The target is a PIN family toxin component of a toxin-antitoxin system from a Myxococcales bacterium.

Target sequence: MRVVVDTNVVVSALLRPGSVPARALDLLLERGALFLYDTRIVAEYRSVLARPKFRPIDPARRERLLDELLAAPPIAHVPAWPGPLLDPDDRMFVEVALASHADAVITGNLRDYPSDLGFEVLPPATLLARLESSR

Starting antibody Fv, numbered sequentially along each chain: VH: EVKLEESGAELVRPGASVTLSCAASGYTFIKNDIHWVKQPPVGGLEWIGTLYTYNGKTAYNQNFKGRATLTADKSSSTAYMELRSLTSEDSAVYYCTRDNAEDRTDLGRNYMGYWGQGTSVTVSS VL: DIQMTQSPSSLSASLGGKVTITCQSSQDIDSYLGWYQHKPGKGPRLLIHYTILLEPDIPSRFSGSGSGRDYSFSISNLEPEDTATYYCLQGYNNVLTFGAGTKLELK

The two are predicted to dock like this:
């Protein structure tokens, strides 16, 4: 599976070990999923995870997860996508998903993403249920 | 500064309808959902419903489904709740609230981080 | 709908002490639980979201824990201003459910 992971999924997976987002990402990693990102997405992951409100996150667990999610090289050429978005900060996730031909964007905030762009927009619970029902 | 300014107190007769308003400011209205909560004089807080401001969709507590209608005017950043067929049991303080998500990376969507001052509704014959 | 059972319904405690309030959900809610304070004469206030995340300006003597169906909220070093009714709220799905509330009085 080729996936782009929204920052909110990374945050919730790190805050609560054994949570649905954590289990979904763990199962994706176990099955050799390809995590798609560019340098803007890495910068957001690092910036958000450094916020004081997320101090309960275990630093060792954070770095292990990021090493796994960022194992492949970043997508180098990501064309601009000019479509309308609720939040401009979602643009990089849409653009990477389009440029890399992702199967899905994994997000807890479905309403923030357009439909019908050639990739699915999946919450962690839906993803986990699909992964558990298939091999 | 996020502010939710609710409409003033209402005195209404049984069987009437009331429409409460909630003028939002200090943020981009469609980025956050609006929840409505009832505080009766006796008893606990009760969630009435949620307005998903981006697309206008709603979810309702079953106890209010068919009697409550949540809408918004995006151009004025104002949410509305119409409550119909009022009885004395509807006498309460009603709050509008905004979700607690500060941006797209936050976990705060179904948590009520910002509260209006409340609107008192009195249903009396 | 997800039912929330909050305990106790009321309690009294001494200044400087500690109290613990619990909420149990009728199904696994995956830590999507918030805690709210409602003081007489004031509007409700969010203290904690996602089980453990303190809101800005909430003292660290307030804490939350739990997982699955069982959640706890604690206040240590109780102060007079902690007299309030406390509610849990599950936010797992699109139908939100408050607990029945716990009235806290300080002696």
């Amino acid at each position: 599976m080729r996936v782009v992971v929204d920052t909110n999924v990374v945050v919730s997976a790190l805050l609560r070990p054994g949570s649905v987002p954590a289990r979904a990402l763990d199962l994706l990693l176990e099955r050799g999923a390809l995590f798609l990102y560019d340098t803007r997405i890495v910068a957001e992951y690092r910036s958000v995870l450094a916020r004081p409100k997320f101090r309960p996150i275990d630093p060792a667990r954070r770095e292990r997860l990021l090493d796994e999610l960022l194992a492949a090289p970043p997508i180098a050429h990501v064309p601009a996508w000019p479509g309308p978005l609720l939040d401009p900060d979602d643009r990089m996730f849409v653009e990477v998903a389009l440029a890399s031909h992702a199967d899905a964007v994994i997000t807890g905030n479905l309403r923030d993403y357009p439909s019908d762009l050639g990739f699915e927009v999946l919450p962690p619970a839906t993803l986990l249920a699909r992964l558990e029902s298939s091999r | 500064e996020v502010k939710l300014e609710e409409s003033g107190a209402e005195l209404v007769r049984p069987g009437a309808s009331v429409t409460l308003s909630c003028a939002a400011s200090g943020y981009t209205f469609i980025k956050n959902d609006i929840h409505w909560v009832k505080q009766p004089p006796v008893g606990g807080l009760e969630w009435i419903g949620t307005l998903y401001t981006y697309n206008g969709k709603t979810a309702y507590n079953q106890n209010f489904k068919g009697r409550a209608t949540l809408t918004a005017d995006k151009s004025s950043s104002t949410a509305y709740m119409e409550l119909r067929s009022l009885t004395s049991e509807d006498s309460a303080v009603y709050y509008c609230t905004r979700d607690n998500a500060e941006d797209r990376t936050d976990l705060g969507r179904n948590y009520m981080g910002y509260w209006g001052q409340g609107t008192s509704v009195t249903v009396s014959s | 709908d997800i039912q929330m059972t909050q305990s106790p319904s009321s309690l009294s405690a001494s200044l400087g002490g500690k109290v613990t309030i619990t909420c149990q959900s009728s199904q696994d809610i995956d830590s999507y639980l918030g805690w709210y304070q409602h003081k007489p004469g004031k509007g409700p206030r969010l203290l904690i979201h996602y089980t453990i995340l303190l809101e800005p300006d909430i003292p660290s003597r307030f804490s939350g824990s739990g997982s699955g169906r069982d959640y706890s909220f604690s206040i240590s070093n109780l102060e007079p201003e902690d007299t309030a009714t406390y509610y849990c709220l599950q936010g797992y799905n699109n139908v939100l459910t408050f607990g029945a509330g716990t009235k806290l009085e300080l002696k």

All structures and effects on binding described here are computed predictions, and none was measured.

## Heavy Arg109 to His

Replacing heavy Arg109 with His, in CDR-H3, left predicted affinity about the same. The arginine had sat close to the like charge of target Arg111, whereas the histidine lay against that residue and hydrogen-bonded to it. Nearby, heavy Leu107 lost contact with target Val11, which may have offset any relief from repulsion. The starting design remained the current lead.

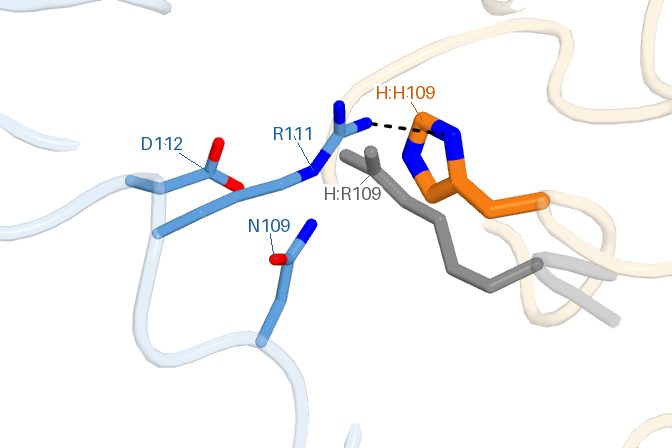
Heavy Arg109 to His near target Asn109, Arg111 and Asp112, with the old side chain gray, the new one orange and target residues blue. In every panel, a dashed line is a polar contact in that particular model; the text follows the consensus of the predictions, so the two can differ.

## Heavy Asp103 to His

Computed binding held steady when heavy Asp103, also in CDR-H3, became His. The salt bridge to target Arg51 gave way to a backbone hydrogen bond with that residue and a side-chain hydrogen bond to target Asp89. Heavy Asp106 gained a hydrogen bond to the backbone of target Asn109, while heavy Leu107 left target Val11. The exchange of contacts appeared roughly even, and the mutant was not kept.

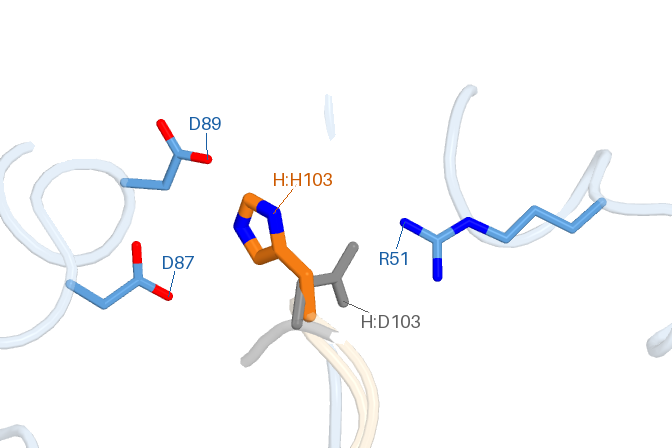
Heavy Asp103 to His, with target Arg51, Asp87 and Asp89.

## Light Leu53 to Phe

For light Leu53 to Phe, in CDR-L2, the predicted effect was strongly negative. The leucine had made a hydrophobic contact with target Leu15. The mutant could not be placed reliably on the target, so its contacts were unknown, but a rigid ring may have been too bulky for this spot. Leucine stayed.

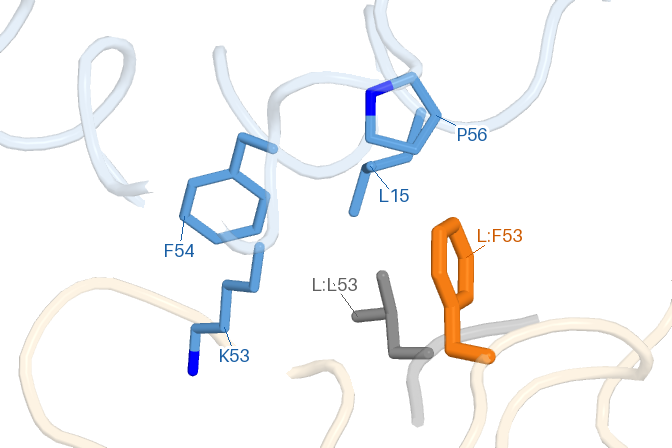
Light Leu53 to Phe, with target Leu15, Lys53, Phe54 and Pro56.

## Heavy Tyr54 to Trp

Changing heavy Tyr54 to Trp in CDR-H2 made little difference to predicted affinity. The tyrosine had rested on target Leu86, and the larger ring lay against target Arg111 instead, a plausible partner for an aromatic face. Heavy Asp103 gained a backbone hydrogen bond with target Arg51 but came near the like charge of target Asp87, and heavy Leu107 lost target Val11. The current lead was unchanged.

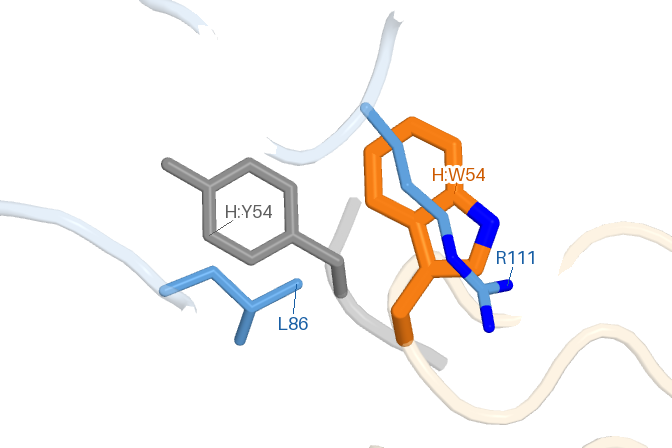
Heavy Tyr54 to Trp, with target Leu86 and Arg111.

## Heavy Lys31 to Glu

With Glu in place of heavy Lys31 in CDR-H1, computed binding went down sharply. The lysine had only grazed target Leu86, Asp87 and Pro88, and the mutant gave no trustworthy binding geometry. Reversing the charge beside target Asp87 may have introduced repulsion. The replacement was dropped.

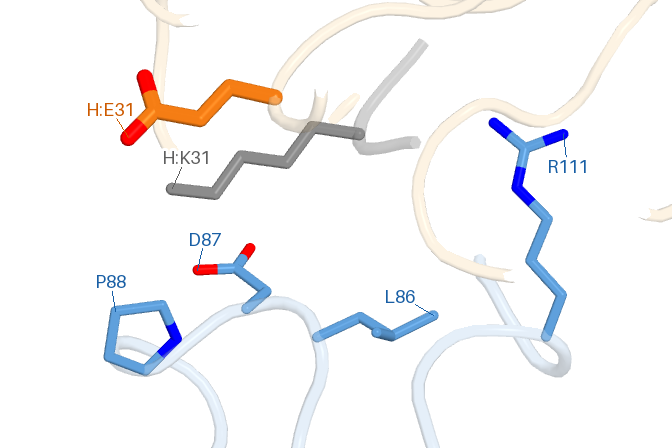
Heavy Lys31 to Glu, with target Leu86, Asp87, Pro88 and Arg111.

## Heavy Lys31 to Asp

Heavy Lys31 to Asp brought a large decrease in predicted affinity. The lysine's slight contact with the target's Leu86 to Pro88 loop again gave way to an uncertain pose. The similar results for both acids suggested that negative charge, or the loss of lysine itself, mattered more than the acid's length. Lysine was retained.

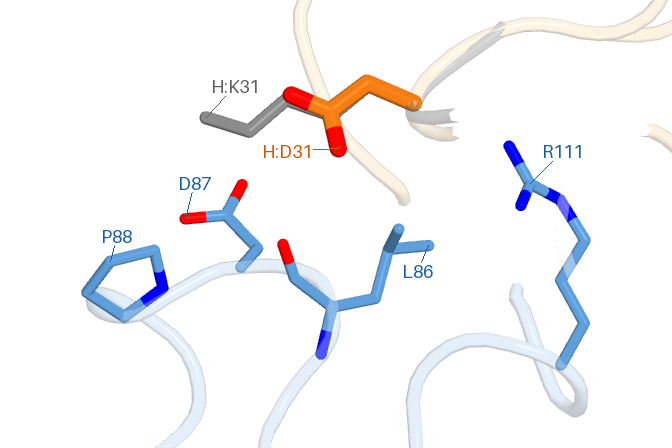
Heavy Lys31 to Asp, laid onto the earlier design's pose, with target Leu86, Asp87, Pro88 and Arg111.

## Heavy Thr105 to Lys

Predicted affinity increased when heavy Thr105, in CDR-H3, was replaced with Lys. The threonine had touched target Thr7 and Val48 and hydrogen-bonded to target Arg51. The lysine formed salt bridges with target Asp6 and Asp90 and lay along target Thr7, Glu44 and Asp89. A long, positively charged side chain seemed well matched to this acidic pocket.

Neighbouring heavy Arg104 gave up its salt bridge to target Glu44 and its packing against target Asp89, while light His49 gained a hydrogen bond to target Lys53. This mutant became the current lead.

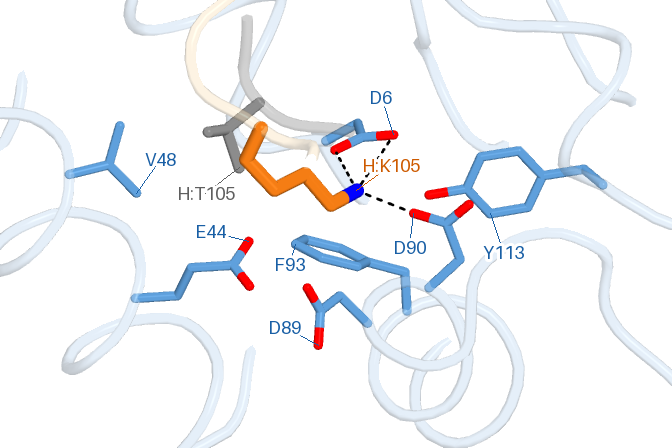
Heavy Thr105 to Lys, with target Asp6, Glu44, Val48, Asp89, Asp90, Phe93 and Tyr113.

## Light Tyr32 to Lys

The replacement of light Tyr32 with Lys, in CDR-L1, had a positive predicted effect. The tyrosine had brushed target Ser12 and Gly108, and the lysine made no consistent contact with the target. Heavy Ile30 settled against target Leu86, but this distant change did not clearly explain the gain. Light Lys32 was carried forward alongside heavy Lys105.

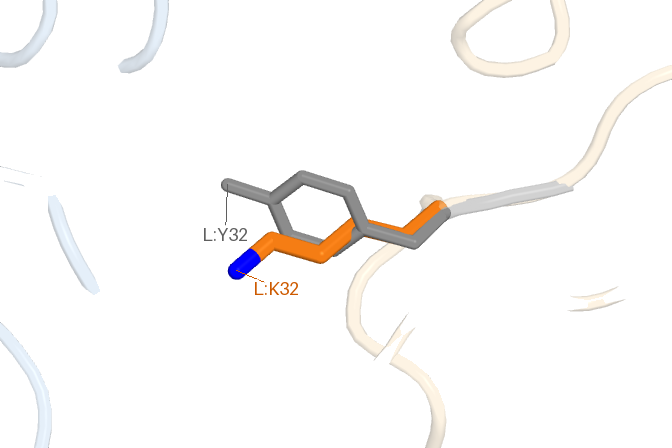
Light Tyr32 to Lys, with the old binder laid onto the new pose and no target residue close enough to draw.

## Heavy Arg104 to Phe

Heavy Arg104 to Phe, in CDR-H3, left computed binding essentially level. In the current lead, the arginine lay against target Leu86 and Asp87, made a backbone hydrogen bond with target Asn109 and formed a salt bridge with target Asp112. Phenylalanine kept only the contacts with Leu86 and Asp87, and heavy Arg109 also lost its salt bridge to target Asp112. With heavy Lys105 in the acidic pocket, the charge at heavy position 104 appeared dispensable. The mutant was not adopted.

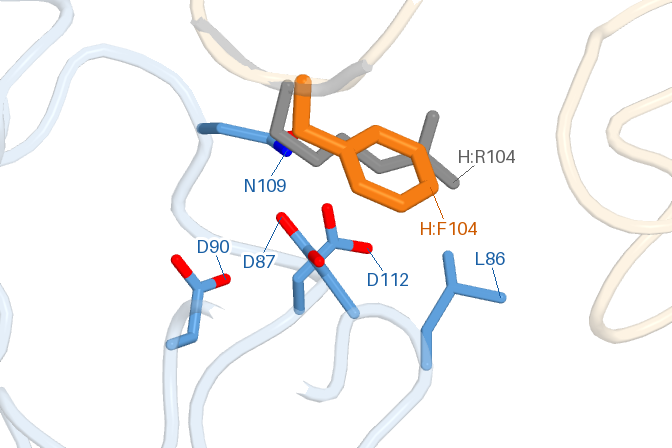
Heavy Arg104 to Phe, with target Leu86, Asp87, Asp90, Asn109 and Asp112.

## Light Ile52 to Trp

Putting Trp in place of light Ile52, in CDR-L2, decreased predicted affinity steeply. The isoleucine had leaned on target Arg16, whereas the tryptophan met target Leu15 and Pro56. Across the interface, heavy Ile30 lost target Leu86 and heavy Asp103 approached the like charge of target Asp89. Heavy Glu102 paired with target Arg51 and heavy Asp106 touched target Lys53, evidently without compensating. The large ring may have disturbed how the antibody sat, and isoleucine was kept.

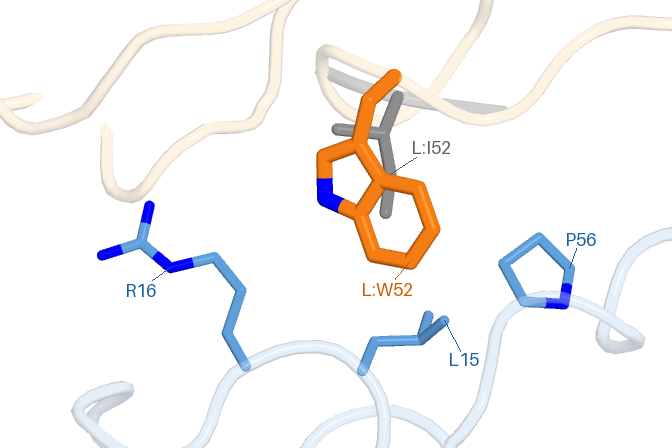
Light Ile52 to Trp, with target Leu15, Arg16 and Pro56.

## Light Tyr92 to Lys

Computed binding went up with light Tyr92 to Lys, in CDR-L3. Neither side chain held a lasting contact with the target, though heavy Leu107 gained one with target Asn8. The effect was presumably indirect, and the contacts did not establish its cause. The replacement joined the current lead.

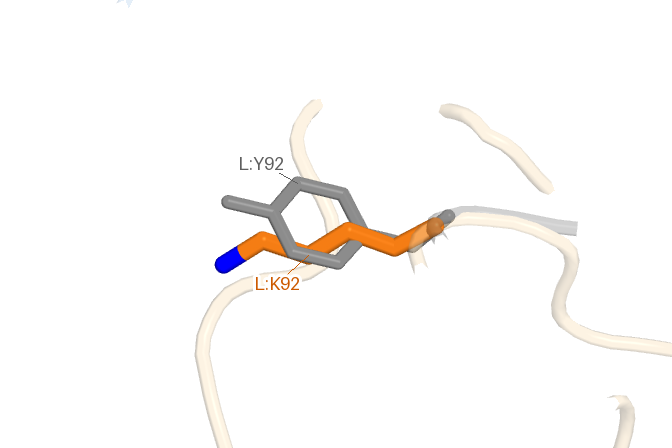
Light Tyr92 to Lys, with no target residue close enough to draw.

## Heavy Asp103 to Trp

When heavy Asp103 became Trp, the predicted effect was large and negative. The salt bridge to target Arg51 was exchanged for packing against target Thr7, Asn8, Val48 and Arg51. Heavy Glu102 formed salt bridges with target Arg51 and Lys53, but heavy Ile30 lost target Leu86, and heavy Arg104 drew away from target Asn109 and Asp112.

Histidine had removed the same charge without a penalty, although in an earlier design. Bulk therefore seemed the likelier cause, with the ring crowding the surface used by heavy Lys105. Aspartate stayed.

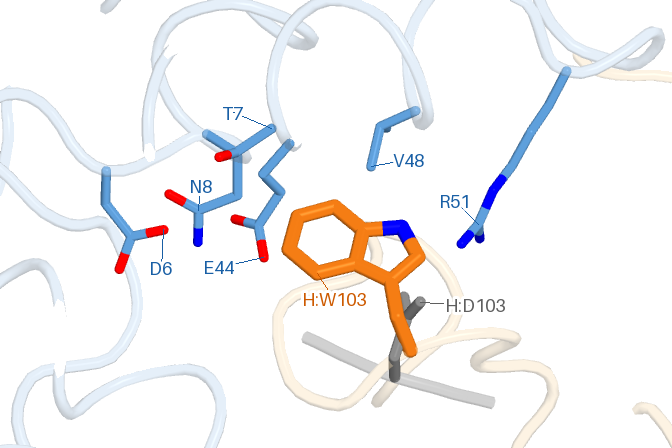
Heavy Asp103 to Trp, with target Asp6, Thr7, Asn8, Glu44, Val48 and Arg51.

## Heavy Arg109 to Tyr

Predicted affinity decreased markedly for heavy Arg109 to Tyr. The arginine had bridged to target Asp112 despite the nearby positive charge of target Arg111. The tyrosine only skimmed target Asn109, and the antibody shifted on the target. Heavy Asp106 paired with target Arg51 and Lys53, while heavy Asp103, Arg104 and Ile30 lost their contacts with target Arg51, Asp87 and Leu86, respectively.

Both arginine and the previously tolerated histidine had made a polar contact in this region, so tyrosine's lack of one may have loosened the loop. The mutant was set aside.

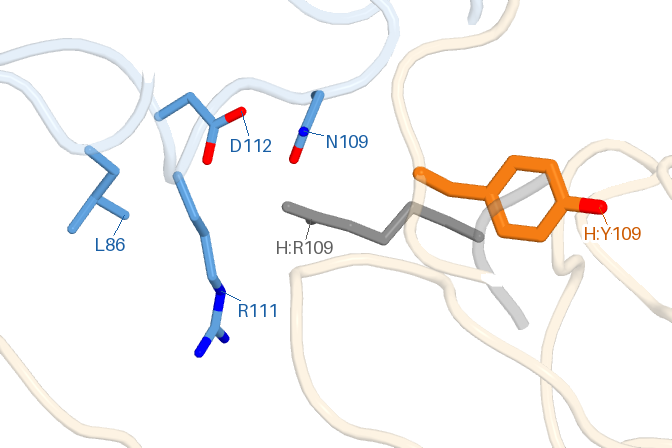
Heavy Arg109 to Tyr, with target Leu86, Asn109, Arg111 and Asp112.

## Heavy Lys105 to Thr

Returning heavy Lys105 to Thr made computed binding go down. In the current lead, the lysine had formed salt bridges with target Glu44 and Asp90 and run alongside target Thr7 and Val48. The threonine touched only target Phe54. Heavy Glu102 took over the salt bridge to target Arg51 from heavy Asp103, and heavy Tyr52 and Arg104 lost target Arg111 and Asp87, respectively. The reversal supported the value of a positive charge reaching the acidic pocket, and lysine remained.

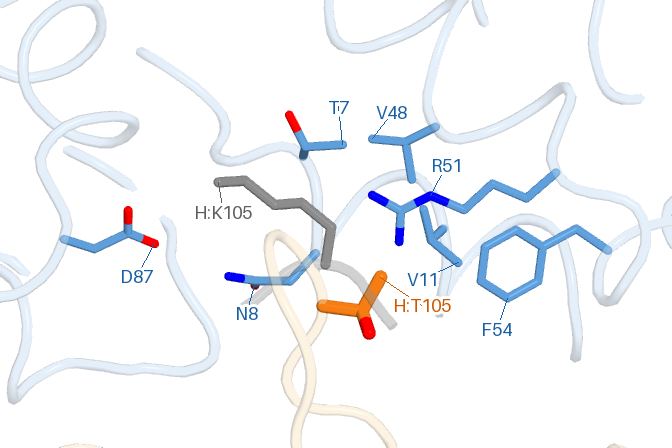
Heavy Lys105 to Thr, with target Thr7, Asn8, Val11, Val48, Arg51, Phe54 and Asp87.

## Heavy Thr53 to Pro

Heavy Thr53 to Pro, in CDR-H2, increased predicted affinity. Neither residue engaged the target consistently, but adjacent heavy Tyr52 gained a hydrogen bond to target Asp112 as heavy Arg104 lost its packing there. Heavy Leu107 came against target Ser12, and light Tyr50 hydrogen-bonded to that serine's backbone. Proline restricts backbone motion and may have held CDR-H2 in a favorable shape. This mutant became the current lead.

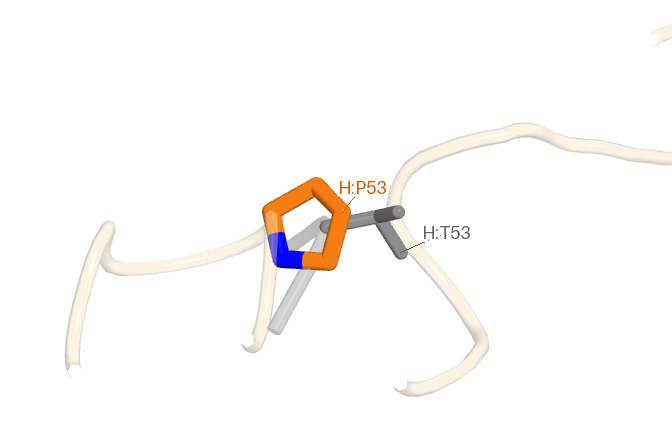
Heavy Thr53 to Pro, with no target residue close enough to draw.

## What the predictions favor

The best design combined heavy Thr53 to Pro and Thr105 to Lys with light Tyr32 to Lys and Tyr92 to Lys. Its predicted affinity was far higher than that of the starting design, and its interface was modelled with confidence.

Final sequence: VH: EVKLEESGAELVRPGASVTLSCAASGYTFIKNDIHWVKQPPVGGLEWIGTLYPYNGKTAYNQNFKGRATLTADKSSSTAYMELRSLTSEDSAVYYCTRDNAEDRKDLGRNYMGYWGQGTSVTVSS VL: DIQMTQSPSSLSASLGGKVTITCQSSQDIDSKLGWYQHKPGKGPRLLIHYTILLEPDIPSRFSGSGSGRDYSFSISNLEPEDTATYYCLQGKNNVLTFGAGTKLELK

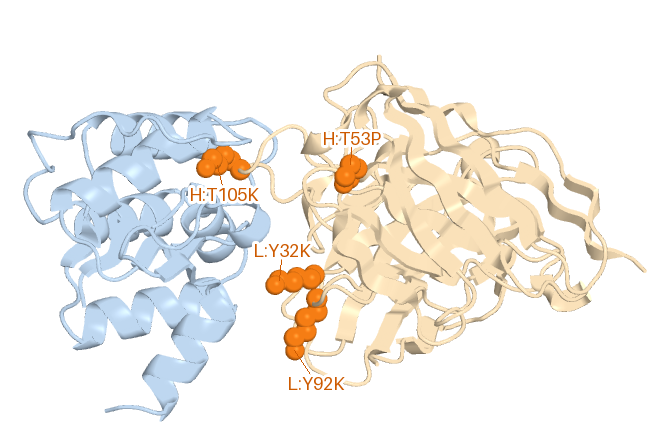
The final complex, with the target pale blue, the binder pale orange and side chains that differ from the start shown as orange spheres.

The predictions favored a long, positive side chain at heavy position 105, reaching target Asp6, Glu44 and Asp90. Around it, heavy Asp103 paired with target Arg51, heavy Leu107 covered target Asn8, Val11 and Ser12, and heavy Arg109 bridged to target Asp112. Histidine was tolerated at heavy positions 103 and 109 in the starting design, as was phenylalanine at heavy position 104 later.

Heavy Ile30, Lys31 and Tyr54 supplied nonpolar surface against target Leu86, while the acidic heavy Asp33 and aromatic heavy Tyr52 met target Arg111. Light Tyr50, Ile52 and Leu53 covered the patch around target Leu15 and Arg16, with the aliphatic side chains preferred at light positions 52 and 53. Away from direct contact, the predictions favored proline at heavy position 53 and lysine at light positions 32 and 92, for less certain reasons.

They disfavored acids at heavy position 31, a return to threonine at heavy position 105, and the bulky aromatics tried at light positions 52 and 53 and heavy positions 103 and 109.